Side-chain swaps in a nanobody against an actinomycete sugar transferase

The target is a sugar transferase from Actinomycetes, possibly just one domain of it. The site combines arginine-bearing helices with strands and loops carrying acidic, basic and hydrophobic side chains.

Target: MTLRTDSNRSLRILDLAVVGLTSPGWGPLLAGCALLCRVAQGAPVIFTQERAGLHAEPFTAYKFRTMINDADSYLDDSGAPTRQRVTPTGALLRRTGLDELPQIANVIRGDMSLVGPRPVLPSWVDRFPEGASHPRFRTRPGLTGLAQIAGRNTVLWSERLTLDTRWSDTASVRLYLSTLLRTPLALLRPTVSADRNAHAVDDLQQPA

Starting nanobody: EVQLVESGGGLVQAGGSLRLSCVASGITFSLRKVAWYRQPPGNERDWVATIAGNTIRYADSVKGRFTVSRDNAKNTLYLQMNSLEPEDTATYYCWDRVFSIWGQGTLVTVSS

The two are predicted to dock like this:
Amino acid sequence: MTLRTDSNRSLRILDLAVVGLTSPGWGPLLAGCALLCRVAQGAPVIFTQERAGLHAEPFTAYKFRTMINDADSYLDDSGAPTRQRVTPTGALLRRTGLDELPQIANVIRGDMSLVGPRPVLPSWVDRFPEGASHPRFRTRPGLTGLAQIAGRNTVLWSERLTLDTRWSDTASVRLYLSTLLRTPLALLRPTVSADRNAHAVDDLQQPA
Amino acid sequence: EVQLVESGGGLVQAGGSLRLSCVASGITFSLRKVAWYRQPPGNERDWVATIAGNTIRYADSVKGRFTVSRDNAKNTLYLQMNSLEPEDTATYYCWDRVFSIWGQGTLVTVSS
Repeated sequence: MTLRTDSNRSLRILDLAVVGLTSPGWGPLLAGCALLCRVAQGAPVIFTQERAGLHAEPFTAYKFRTMINDADSYLDDSGAPTRQRVTPTGALLRRTGLDELPQIANVIRGDMSLVGPRPVLPSWVDRFPEGASHPRFRTRPGLTGLAQIAGRNTVLWSERLTLDTRWSDTASVRLYLSTLLRTPLALLRPTVSADRNAHAVDDLQQPA
Repeated sequence: EVQLVESGGGLVQAGGSLRLSCVASGITFSLRKVAWYRQPPGNERDWVATIAGNTIRYADSVKGRFTVSRDNAKNTLYLQMNSLEPEDTATYYCWDRVFSIWGQGTLVTVSS
């Protein structure tokens, strides 16, 4: 096996080990957030979304629902919201990043790693240089990553792609563990969840 | 021990058809995401298709020509390749996403 992703077998084993060892922490938190969503917002608790993963292969990402039911019915013809659609519980989950906690299931299923480039919508793939062949797609997308811990305030997409490429080129057990350890410190900064891909400044060249 | 063994590759004329097989041991395909990839000569591996449960996804370059199926009794994944073109020449691999295990690959050569 000669793909650059072959080095990811040791990182894949590490993903499963870390998820297993940390389950006394994330397990109760997942259950508590699910119960909070169920009580405060009602069913459904889980929202799913298509994302581009390894080699730009699409996968279903899991999240806690953070918007009112029928949220799409409150958009005008331009796609702008006509009212507040994020629930109070949803706002808290988004601010803390806990809305993405169900993506631990994606890590277990092999769609994601704990560390890697943030998964993007499939519609964004063609905006990147080289599209689906961009280096960021050579590794599994991650819950955290070099761009996620570095990005605080507004981060240009070109800068995020540079960090994603660095991860794909230099991924190692050492960098993996370092990124995991830095993630709690990055969460203490106010901007990590606010620097989600949807809010990044799009400085990429548009398709020809 | 998880092992994936591809077979069914060979030489075929353009416009022809070929069926690849991937036999697994140590995992049950019906419960897993398994993918077909291909590596053209001198190039990087490209995603071809994925089956996960009842969902099958194809790369745009092979949609309509390639079909994935699964035989749960034989624990075997199939890739039916129709309307083959010289650009489809590659070593084809199956891959278990959960354990990140590749098979040894099977060479498909499409002559013009």

Every structure and binding verdict here comes from computation, not measurement. Numbering is sequential along each chain, with no antibody scheme, and "the parent" means the best design so far.

The first mutant swaps arginine 97 to serine in CDR3. The starting nanobody has no reliable docked position, so the arginine's contacts are unknown. Predicted binding is weaker than the parent's. The mutant cannot be placed reliably either, leaving no contacts to explain the loss, and Arg97 stays.

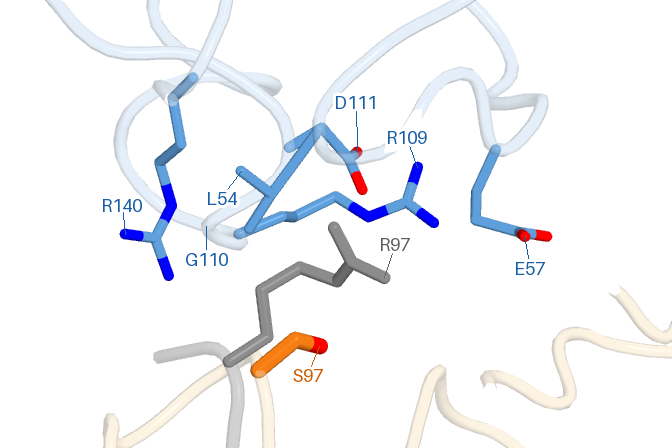
Arginine 97 (gray) to serine (orange), with target residues including Glu57, Asp111 and Arg140 in blue. In every panel, a dashed line is a polar contact in that particular model; the text follows the consensus of the predictions, so the two can differ.

Next is serine 100 to aspartate, also in CDR3 and also without known contacts. The swap is a large predicted gain for binding, and this mutant becomes the parent. The nanobody now docks, with Asp100 hydrogen bonding to target Asn8 and His55, making a backbone hydrogen bond to Thr5 and resting against Leu54. The carboxylate probably anchors the loop by accepting bonds that serine cannot reach.

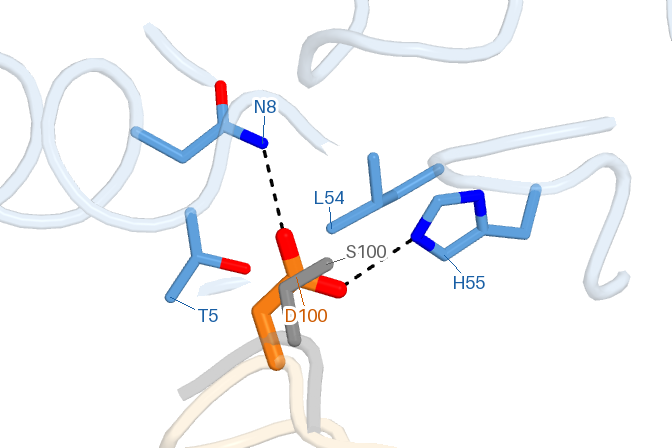
Serine 100 to aspartate beside target Thr5, Asn8, Leu54 and His55, with the old binder overlaid on the new pose.

Three swaps come together: threonine 55 to glycine in CDR2, and valine 98 to glutamate and phenylalanine 99 to leucine in CDR3. Thr55 has no lasting contact, Val98 grazes target Arg140, and Phe99 makes a backbone hydrogen bond to target Arg9. With these swaps, predicted affinity climbs, and all three carry forward. Glu98 forms a salt bridge with target Arg12 and a backbone hydrogen bond to Arg140. Leu99 keeps the Arg9 bond, Gly55 stays clear, and binder Arg57 gains a hydrogen bond to the backbone of target Pro58. The new charge pair is a plausible contributor, though this mutant does not isolate it.

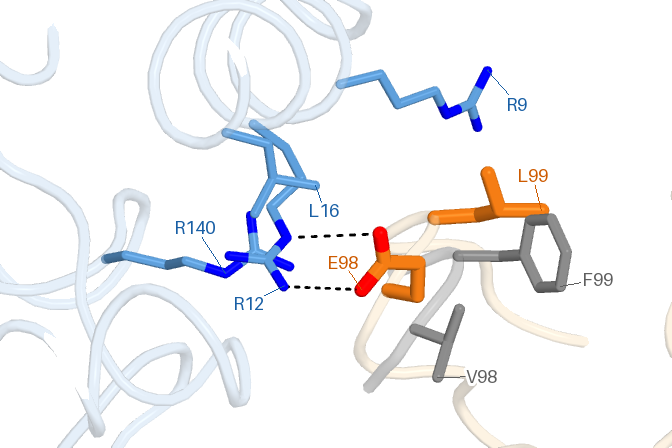
Valine 98 to glutamate and phenylalanine 99 to leucine, with target Arg9, Arg12, Leu16 and Arg140.

Another mutant combines threonine 50 to serine in CDR2, glutamate 98 to asparagine and leucine 99 to tyrosine. Thr50 hydrogen bonds to target Glu57, while the other two hold the target arginines just described. The predicted effect is that binding gets weaker, so the parent stands. Ser50 and Tyr99 preserve their predecessors' contacts, but Asn98 only brushes target Arg109 and Arg140, which makes the lost Glu98 contacts the leading suspect.

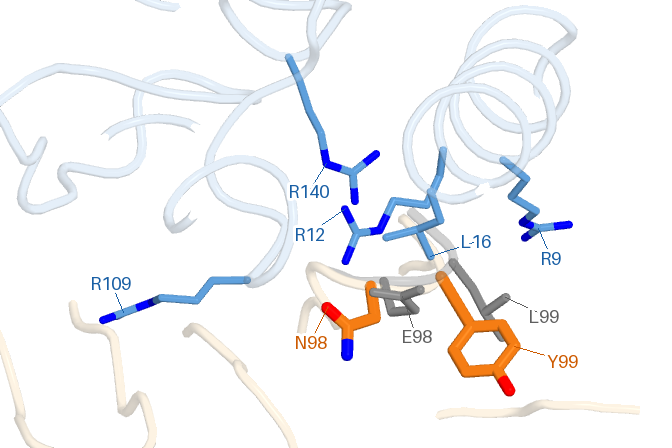
Glutamate 98 to asparagine and leucine 99 to tyrosine, with target Arg9, Arg12, Arg109 and Arg140.

Leucine 99 to lysine changes only the residue whose backbone bonds to target Arg9. Placed in the parent, it shifts modelled binding unfavorably and is dropped. Lys99 loses that bond and just skims target Thr5 and Arg9, perhaps because its positive charge is repelled by the arginine.

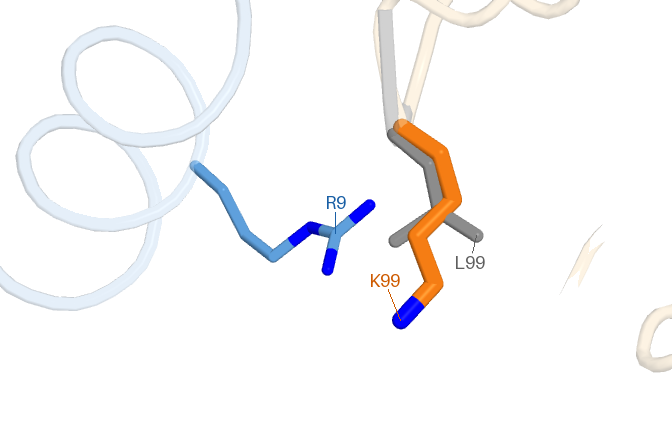
Leucine 99 to lysine beside target Arg9.

Leucine 99 to phenylalanine restores the original residue at that same Arg9 contact. Predicted binding is on par with the parent's, and Leu99 is retained. The backbone bond survives with either hydrophobic residue, suggesting that the earlier triple swap owes its gain to position 98, position 55 or both.

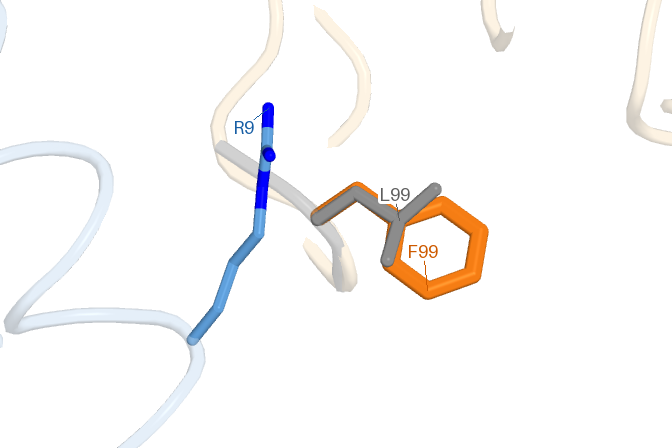
Leucine 99 to phenylalanine beside target Arg9.

Now take arginine 97 to threonine. In the docked parent, Arg97 forms salt bridges with target Glu57 and Asp111 and a backbone hydrogen bond to Arg140. The swap is a large predicted loss for binding and is discarded. No dependable pose remains, presumably because a short, neutral side chain cannot bridge the two acids.

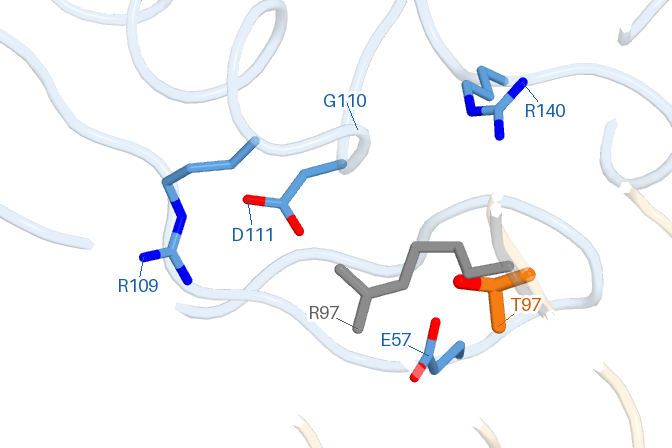
Arginine 97 to threonine, overlaid on the parent's pose near target Glu57, Asp111 and Arg140.

Arginine 97 to methionine puts a long, flexible side chain at those same acids. Here computed affinity falls steeply, and Arg97 stays. Docking again becomes uncertain, so length without charge or hydrogen bond donors appears insufficient.

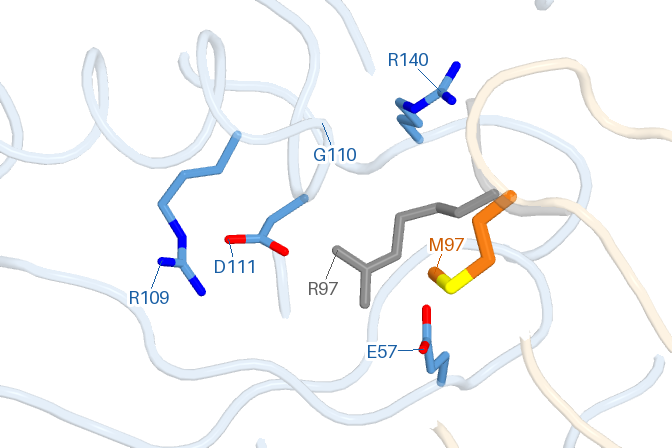
Arginine 97 to methionine, overlaid on the parent's pose near target Glu57, Asp111 and Arg140.

In CDR1, alanine 35 to tyrosine replaces a residue in light contact with target Glu57. The expected effect is that binding gets much weaker, and the parent is kept. With no reliable pose to inspect, crowding by the large ring is only a guess.

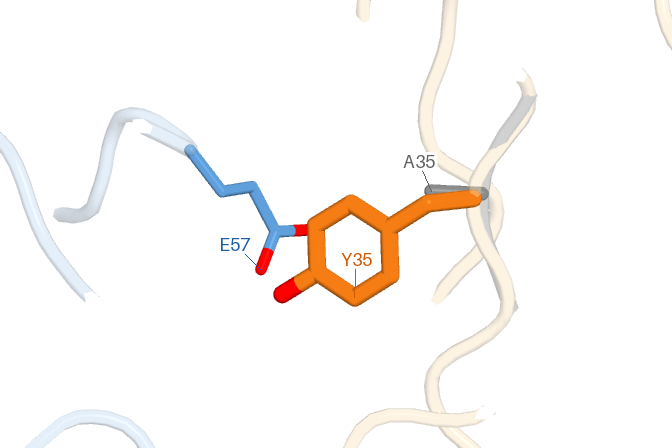
Alanine 35 to tyrosine, overlaid on the parent's pose near target Glu57.

The next mutant carries threonine 50 to glutamate, arginine 57 to aspartate and glutamate 98 to aspartate. The numbers overlap, so take care: binder Thr50 bonds to target Glu57, while binder Arg57 pairs with target Glu50 and contacts Pro58 and Phe59. Binder Glu98 pairs with target Arg12. Together the swaps shift predicted binding very unfavorably, and none is kept. The mutant has no settled pose, plausibly because the new acids at binder positions 50 and 57 would each face a target glutamate.

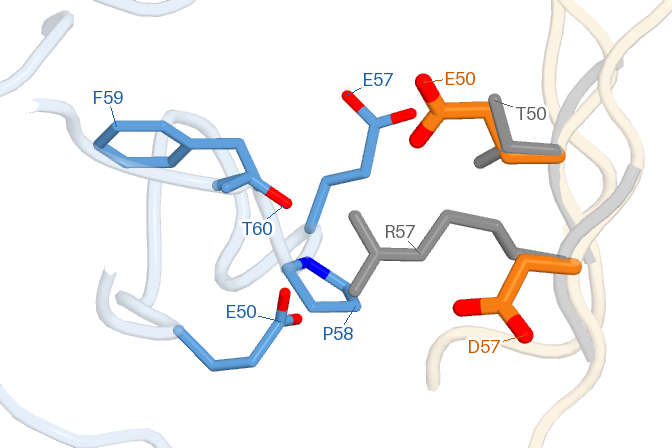
Arginine 57 to aspartate and threonine 50 to glutamate, overlaid on the parent's pose near target Glu50, Glu57, Pro58 and Phe59.

Glutamate 98 to tryptophan changes just the partner of target Arg12 and Arg140. This mutant's predicted binding is far weaker than the parent's, so Glu98 stays. The ring still lies against Arg12, and binder Asp100 gains packing against target His55, but the salt bridge and the Arg140 backbone bond are gone. Packing seems a poor substitute for those polar contacts.

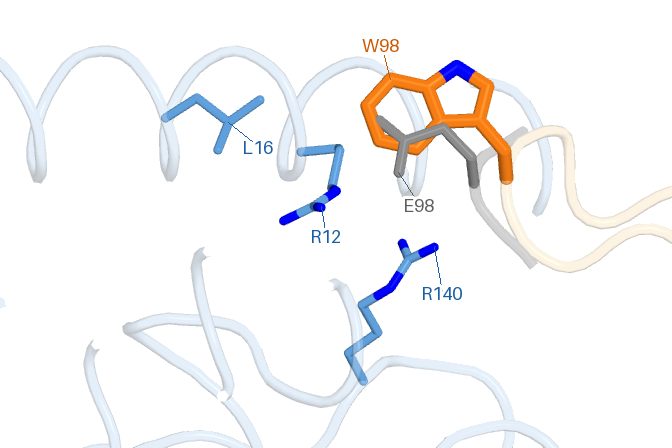
Glutamate 98 to tryptophan, with target Arg12, Leu16 and Arg140.

Lysine 33 to alanine in CDR1 comes with alanine 35 to valine and arginine 57 to histidine. Lys33 bonds to the backbone of target Arg109 despite their like charges, Ala35 grazes target Glu57, and Arg57 engages target Glu50, Pro58 and Phe59. The combination is a large computed loss for binding and is set aside. Ala33 and His57 make no lasting contact. Val35 presses against target Glu57, while binder Trp47 and Thr50 lose their packing there, and binder Arg97 now lies near target Arg109. Lost bonds and crowding may both contribute.

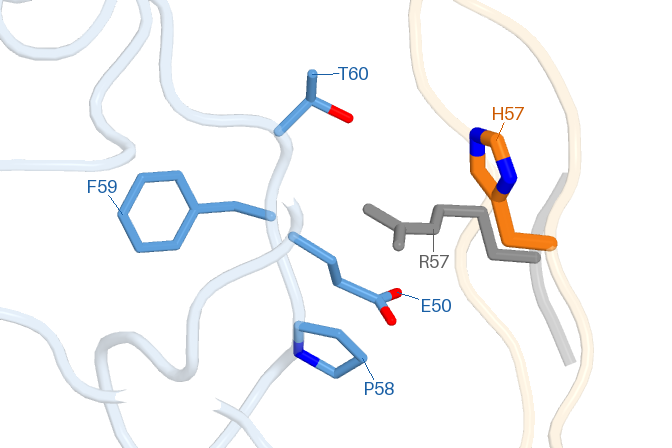
Arginine 57 to histidine, with target Glu50, Pro58, Phe59 and Thr60.

Another trio is arginine 57 to tyrosine, arginine 97 to phenylalanine and aspartate 100 to glycine. The arginines pair with target Glu50, Glu57 and Asp111, and Asp100 bonds to target Asn8 and His55. With these swaps, expected affinity drops sharply, and the parent stands. No trustworthy pose emerges, probably because so many polar contacts go at once.

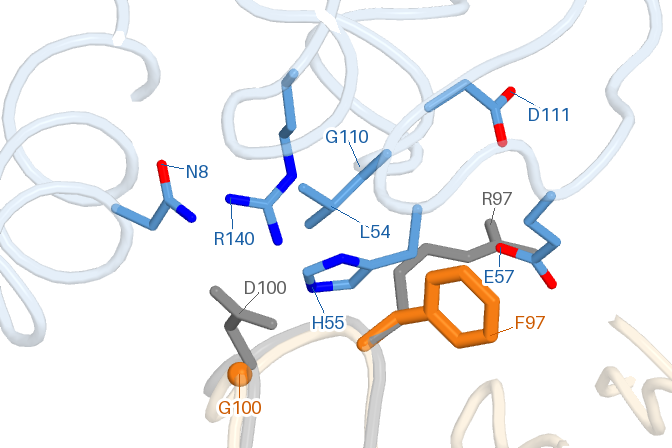
Arginine 97 to phenylalanine and aspartate 100 to glycine, overlaid on the parent's pose near target Asn8, His55, Glu57 and Asp111.

Alanine 52 to aspartate changes a CDR2 residue with no consistent target contact. The predicted effect is that binding gets stronger, and this mutant becomes the parent. Asp52 forms a salt bridge with target Arg109. That apparently outweighs its nearness to target Asp111, the nearness of binder Arg97 to Arg109, and the loss of binder Lys33's bond to the Arg109 backbone.

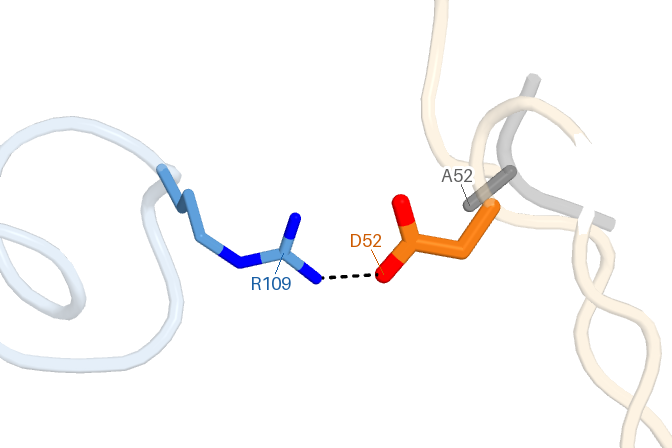
Alanine 52 to aspartate beside target Arg109.

Arginine 97 to phenylalanine now appears alone, in a parent where Arg97 still bridges target Glu57 and Asp111. It shifts modelled binding very unfavorably and is not kept. The mutant cannot be docked with confidence, which again points to a need for the salt bridges.

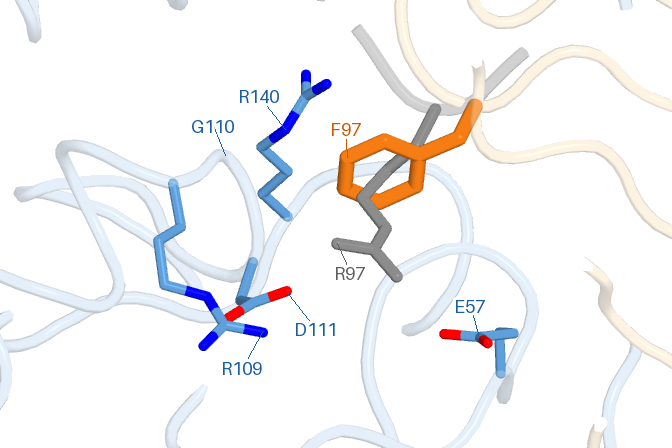
Arginine 97 to phenylalanine, with target Glu57, Arg109, Asp111 and Arg140.

Arginine 57 to phenylalanine comes with glutamate 98 to glutamine and isoleucine 101 to glutamine. In this parent, Arg57 contacts target Pro58, Phe59 and Thr60, Glu98 holds target Arg12 and Arg140, and Ile101 in CDR3 brushes target Arg9. Predicted binding is far weaker than the parent's, so all three are dropped. No reliable pose remains. Losing the polar contacts at 57 and 98 is a reasonable explanation, but the swaps cannot be separated.

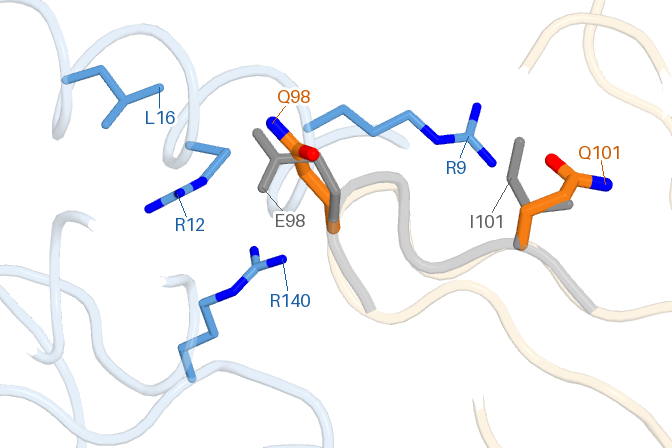
Glutamate 98 and isoleucine 101 each to glutamine, overlaid on the parent's pose near target Arg9, Arg12 and Arg140.

The best design overall carries Asp52, Gly55, Glu98, Leu99 and Asp100. It has a confidently modelled interface and is predicted to bind far better than the starting nanobody.

Final sequence: EVQLVESGGGLVQAGGSLRLSCVASGITFSLRKVAWYRQPPGNERDWVATIDGNGIRYADSVKGRFTVSRDNAKNTLYLQMNSLEPEDTATYYCWDRELDIWGQGTLVTVSS

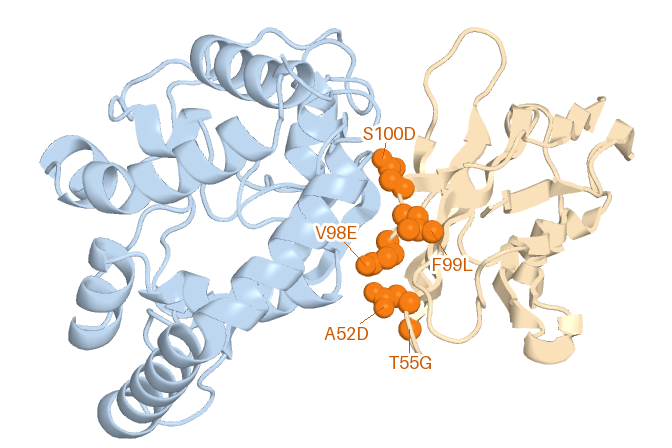
The final complex, with the target pale blue, the binder pale orange and side chains that differ from the start as orange spheres.

For this target, the predictions favor a CDR3 with well-placed charges: Arg97 between target Glu57 and Asp111, Glu98 against target Arg12, and Asp100 bonding to target Asn8 and His55. Position 99 works through its backbone and accepts leucine or phenylalanine. In CDR2, they favor Asp52 facing target Arg109, along with a small hydroxyl residue at 50 and arginine at 57, although those two are only changed alongside other swaps. Binder Tyr37, Trp47, Trp95 and Trp102 supply aromatic packing along the target stretch from Leu54 to Pro58, but their importance is untested.

The predictions disfavor neutral replacements for Arg97, tryptophan at 98, lysine at 99 and a bulky ring at 35. Less directly, they also argue against acids at binder positions 50 and 57, where the target has glutamates of its own.